The target is DNA-directed RNA polymerase subunit Rpo5 from Candidatus Woesearchaeota archaeon.

Target sequence: MPKTIKIQDHILVPKHVLLTKEEAQALFSKYNITPSQMPMISAKDPAIKELNAEVGDVIKVLRNSQTEKDAVFFRIVKAD

Starting minibinder sequence: SLESDAYFFADFMLSLGGYYGERGDVKGLKRALNSTLNAVERIYPKEKRMVRNLKELAELIIESVQ

Backbone model:
């Protein structure tokens, strides 16, 4: 049976990291933002479903693009 | 750029996985992914490598929701 790669290892899927509650709070305070102002991502999104994120958690997205070096984005986990 | 379009299509397909996965609708997911891949092939008929990478991702997304 051919071995398939994990979705999070696919060349077009950037790394997704679940922030701790403390890291998320620091982010909100630093940028003076509310969760409703953040781009959202479903808890069932294949890129994050194995992280066991809850609604309101913050995901750090790290792109490995040659043209956009060290790009980091944040998304908040939304209800369905 | 072609690279940014590839990431856009990948992110869109991942979002379809979340949407249909939440609803338990694997048939709907397969239809939506196939429709997306067909559109990409029409827009970029000569970008065989990008299409192949997106098709591979589509298969992984389907597996992740089953």
């Amino acid at each position: 049976m051919p071995k398939t790669i994990k979705i999070q290892d696919h060349i077009l899927v950037p790394k997704h990291v679940l922030l701790t509650k403390e890291e998320a709070q620091a982010l909100f305070s630093k940028y003076n933002i509310t969760p409703s102002q953040m781009p959202m991502i479903s808890a069932k999104d294949p890129a994050i479903k194995e992280l066991n994120a809850e609604v309101g958690d913050v995901i750090k997205v790290l792109r490995n693009s040659q043209t956009e070096k060290d790009a980091v984005f944040f998304r908040i986990v939304k209800a369905d | 750029s072609l690279e940014s379009d590839a990431y856009f299509f990948a992110d869109f397909m991942l979002s379809l996985g979340g949407y249909y996965g939440e609803r338990g609708d694997v048939k709907g997911l397969k239809r939506a992914l196939n429709s997306t891949l067909n559109a990409v092939e029409r827009i970029y008929p000569k970008e065989k490598r990008m299409v192949r990478n997106l098709k591979e991702l589509a298969e992984l997304i389907i597996e992740s929701v089953q």

Every structure and binding outcome here is predicted by computation, and none is measured.

The first step makes Y7D in the binder's first helix, and predicted binding is improved. The tyrosine rests against target L12, whereas the aspartate forms a salt bridge with target R63. Pairing with this positive charge appears to be worth more than the hydrophobic contact it replaces. The Y7D design becomes the running best.

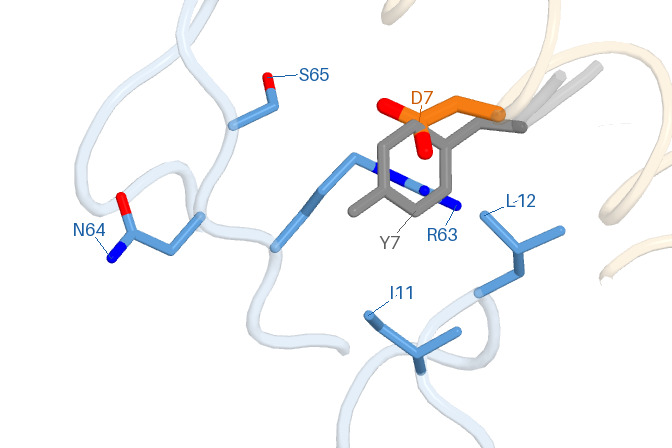
Y7D is shown with the old side chain in gray, the new one in orange, and target I11, L12, R63, N64 and S65 in blue. The close-ups each come from a single predicted structure, whose polar contacts are dashed; the text follows the consensus of the predictions, so the two can differ.

S64Y, near the end of helix 3, ranks far lower than the running best. The serine has a backbone hydrogen bond with target K49, and the tyrosine gives this up to lie against target I7. The site probably suits a small residue that lets the helix approach closely, so S64 stays.

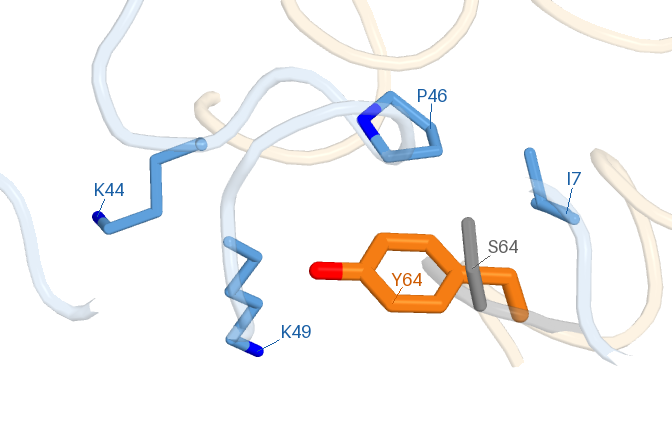
S64Y is shown with target I7, K44, P46 and K49.

With K55R in helix 3, predicted binding is essentially unchanged. Neither side chain keeps a lasting contact with the target, and both are positive, so the interface has little to respond to. The substitution is not kept.

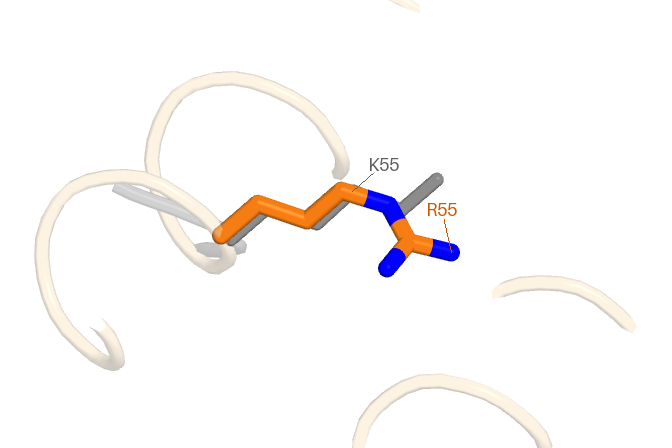
K55R is shown with no target residue near enough to draw.

Next comes G17A+G18D+G21I in helix 1, which underperforms badly in silico. All three glycines graze target K44; G17 and G18 also skim P46, and G18 reaches S42 and D45. The variant cannot be placed reliably on the target. This stretch of helix may sit too near the target loop for so much added bulk, but no single substitution can be blamed. All three are dropped.

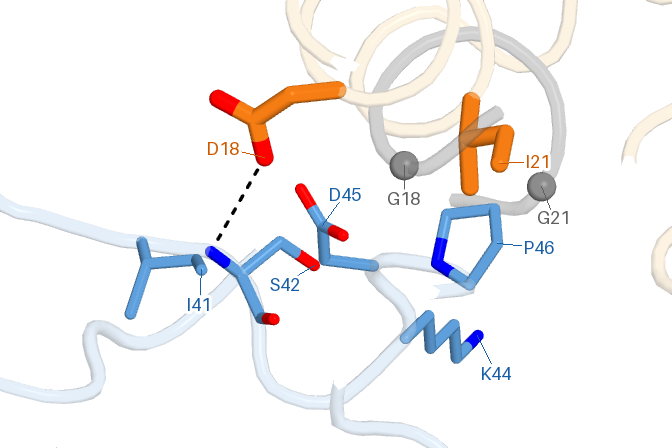
G18D and G21I are shown with target I41, S42, K44, D45 and P46.

L57Y, in helix 3, sharply reduces predicted binding. The leucine nestles among target I7, H10 and V13, and with tyrosine no dependable complex emerges. A larger ring with a polar tip plausibly fits poorly in this mostly nonpolar patch. L57 is retained.

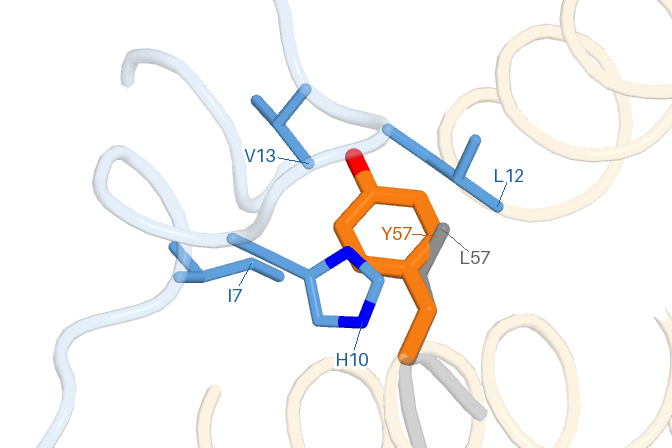
L57Y is laid onto the earlier design's pose, with target I7, H10, L12 and V13.

F8A, in helix 1, outperforms the running best in silico. Neither phenylalanine nor alanine steadily touches the target, so the contacts do not explain the gain. The running best now carries Y7D+F8A.

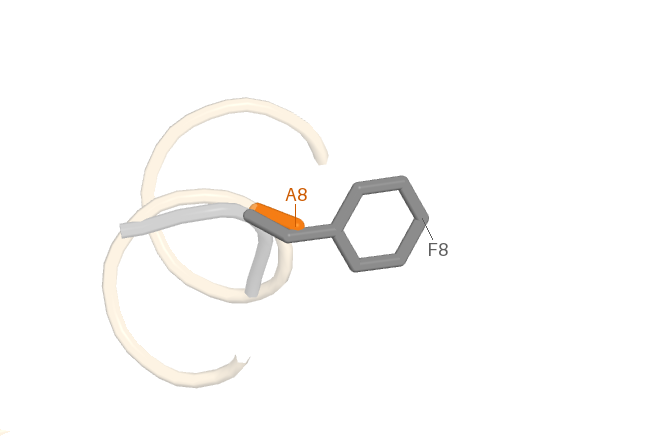
F8A is shown without target residues, as none lies close enough.

I61L, in helix 3, ranks much lower. Both isomers touch target P46, but two contacts disappear elsewhere: binder L14 with target P46, and binder L57 with target I7. Moving the side chain's branch point seems to disturb how neighboring residues settle on the target, a reminder that shape matters even when hydrophobicity is conserved. I61 stays.

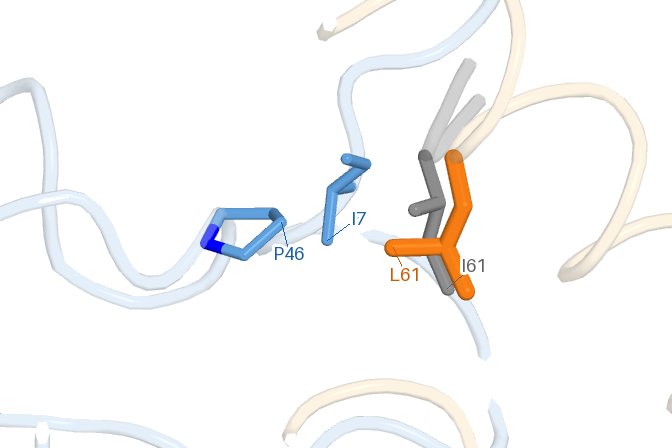
I61L is shown with target I7 and P46.

The next step combines L14F+E22L+E56T, and predicted binding is greatly reduced. In the running best, L14 in helix 1 sits against target V13, P46 and A47. Binder E22, farther along that helix, hydrogen-bonds to target S42 and forms a salt bridge with K78, while binder E56 in helix 3 only brushes target H10. The variant has no trustworthy placement. Crowding at position 14 and lost polar bonds at 22 are both plausible causes, which this step cannot separate. The set is discarded.

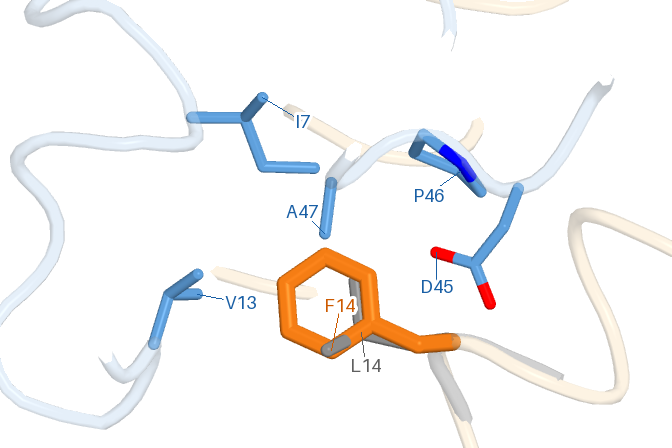
L14F is laid onto the earlier design's pose, with target I7, V13, D45, P46 and A47.

L60Q, in helix 3, underperforms by a wide margin in silico. The leucine covers target I5, I7 and H10, and the glutamine variant finds no well-defined binding arrangement. A polar amide is presumably a poor partner for two isoleucines. L60 is kept.

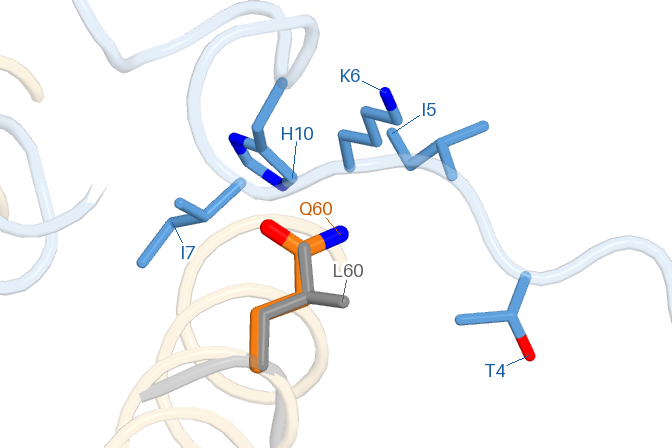
L60Q is laid onto the earlier design's pose, with target T4, I5, K6, I7 and H10.

S4R, near the start of helix 1, leaves predicted binding about unchanged. The serine has no stable target partner, while the arginine reaches target E68 to form a salt bridge. Such a pair may only just repay the cost of desolvating and ordering a long side chain. The substitution is not carried forward.

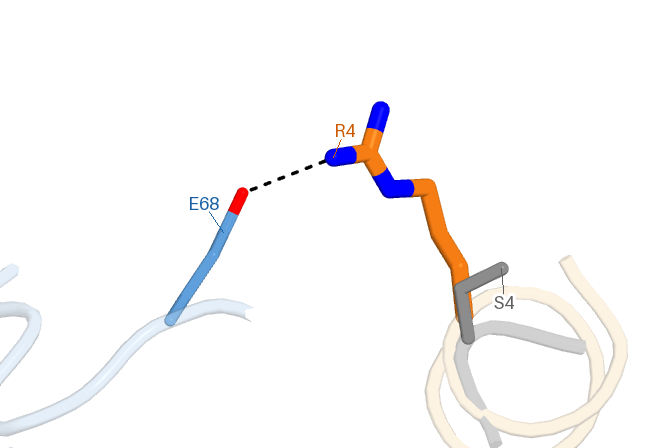
S4R is shown with target E68.

N53D, in helix 3, ranks about level with the running best. Both residues make a backbone hydrogen bond with target H10 and lean on target L12. Their shapes are nearly identical, and the added charge seems to matter little. The running best is still Y7D+F8A.

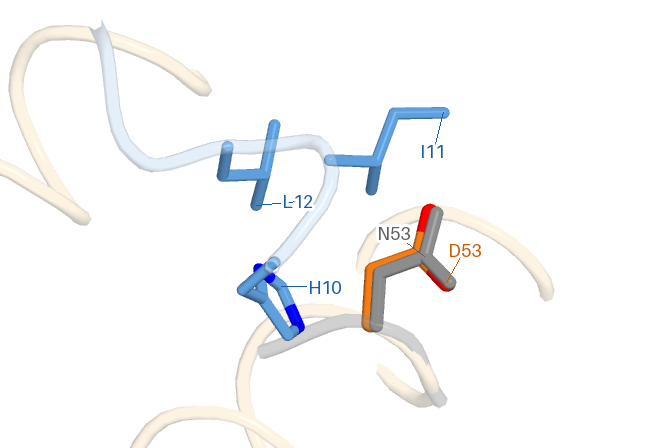
N53D is shown with target H10, I11 and L12.

E22K reverses a charge in helix 1, and predicted binding is strongly reduced. The glutamate lies against target K44 and D80, uncomfortably near the negative charge of D80, yet it bonds to S42 and pairs with K78. Lysine still touches K44 and D80 and gains a hydrogen bond to the D80 backbone, but loses the S42 and K78 interactions. These apparently outweigh any relief from repulsion, and E22 stays.

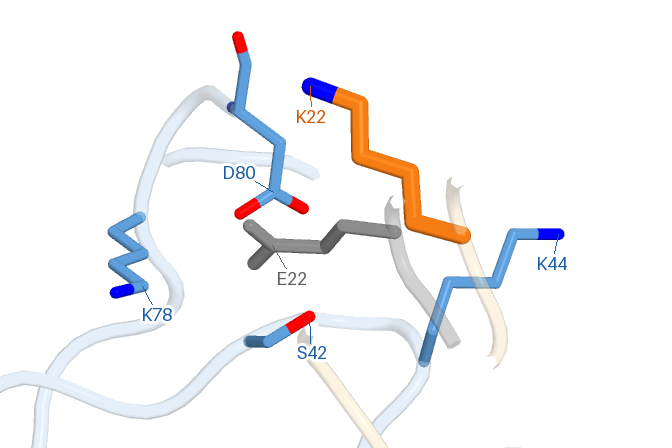
E22K is shown with target S42, K44, K78 and D80.

At the same position, E22R ranks lower than the running best, though less drastically than E22K. Arginine likewise rests on target K44 and D80 without bonding to S42 or K78. Together, the two results suggest that this site favors an acid over a base, despite its mixed charges. The glutamate is retained.

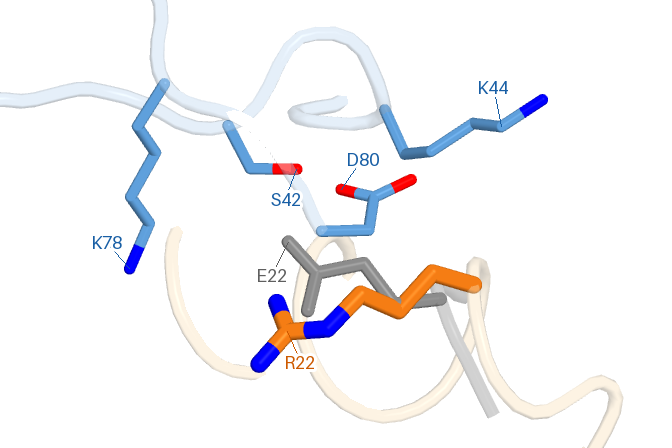
E22R is shown with target S42, K44, K78 and D80.

With L54F in helix 3, predicted binding is roughly unchanged. Either side chain meets target L12, while nearby binder L57 trades its contact with target V13 for one with L12. The ring seems to rearrange the packing without a net benefit, and the running best stays as it is.

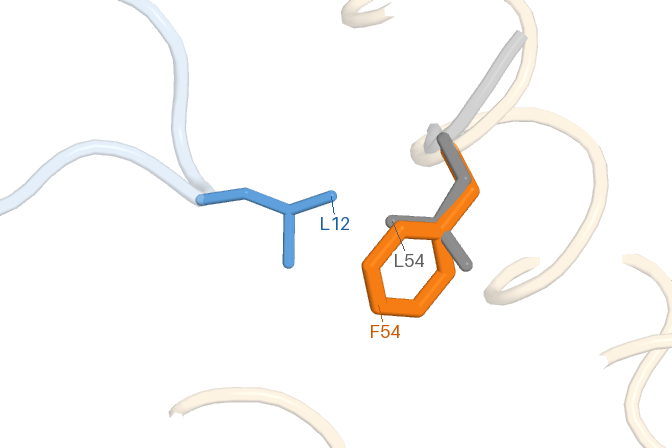
L54F is shown with target L12.

G21A+N53D+L54F ranks higher than the running best. Alanine packs against target K44, which the glycine only grazes. Binder D53 keeps the backbone hydrogen bond with target H10 and touches I11 as well as L12, and binder F54 remains on L12. Elsewhere, binder E3 gains a hydrogen bond to target S65, and binder D11 moves its salt bridge from target R63 to R75. Binder L57 shifts from target V13 to L12, and binder E22 loses contact with target K44.

Since N53D and L54F each make little difference alone, it is tempting to credit G21A. However, G21A is never tested alone, and the gain may depend on the combination. All three join the running best.

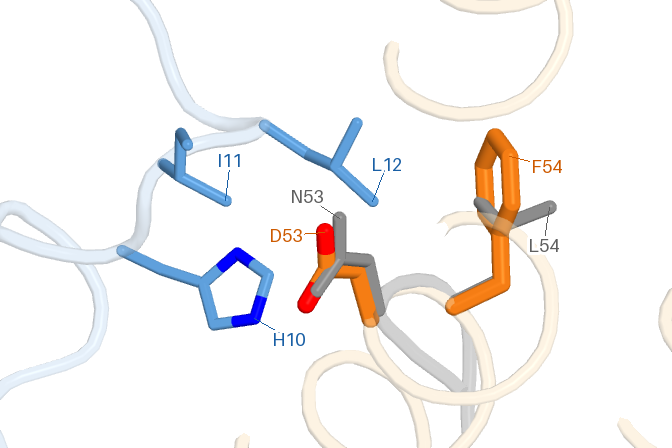
N53D and L54F are shown with target H10, I11 and L12.

L60I, in helix 3, reduces predicted binding. Isoleucine keeps target I7 and H10 but exchanges I5 for T4. Meanwhile, binder L14 gains a contact with target I7, and binder S64 loses one with target P46. Read alongside L60Q, this suggests that the position benefits from leucine's shape as well as its nonpolar character. L60 stays.

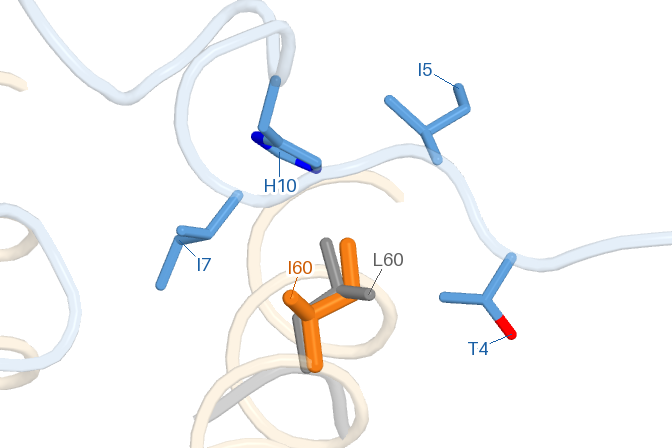
L60I is shown with target T4, I5, I7 and H10.

A21L+E56A+L57N ranks far below the running best. Before the change, binder A21 meets target K44, binder E56 lies against target H10 and hydrogen-bonds to it, and binder L57 contacts target I7, H10 and L12. Afterward, the complex is too uncertain to read. Putting a polar residue in place of L57 is a plausible cause, but extra bulk at 21 or the missing hydrogen bond at 56 could also contribute. None is adopted.

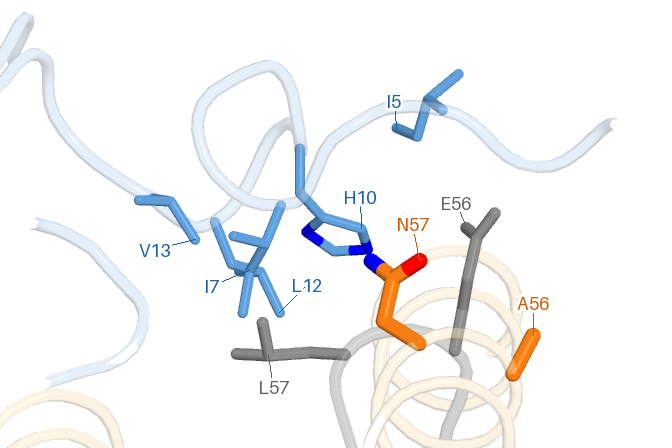
L57N and E56A are laid onto the earlier design's pose, with target I5, I7, H10, L12 and V13.

The best design overall is Y7D+F8A+G21A+N53D+L54F. It far outperforms the starting design in silico, and its interface is predicted with confidence.

Final sequence: SLESDADAFADFMLSLGGYYAERGDVKGLKRALNSTLNAVERIYPKEKRMVRDFKELAELIIESVQ

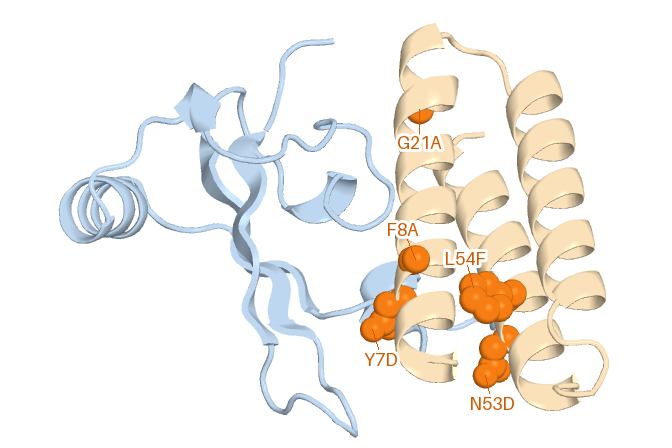
The final complex is shown with the target in pale blue, the binder in pale orange, and side chains that differ from the start as orange spheres.

Against this target, the predictions favor a closely fitted hydrophobic center. Binder L57, L60 and I61 together cover target I5, I7, H10, L12 and P46, and every tested replacement of them ranks lower. Binder L14 extends the patch over target V13 and A47, while binder A10 and F54 meet target L12. There is more freedom at binder position 54, which accepts leucine or phenylalanine, and at 53, which accepts asparagine or aspartate.

Around that center, the predictions favor acidic binder residues: D7 for target R63, D11 for target R75, and E22 for target S42 and K78, with E3 and E56 adding hydrogen bonds. They also favor small residues at binder positions 17, 18 and 21, beside the target's K44 loop, and serine at 64, beside target K49. Alanine is preferred to phenylalanine at binder position 8, for reasons the contacts do not reveal. The changes to avoid are a positive charge at 22, tyrosine at 57 or 64, a polar residue at 60, and enlarging 17, 18 and 21 together. Even swapping leucine and isoleucine at 60 or 61 reduces predicted binding.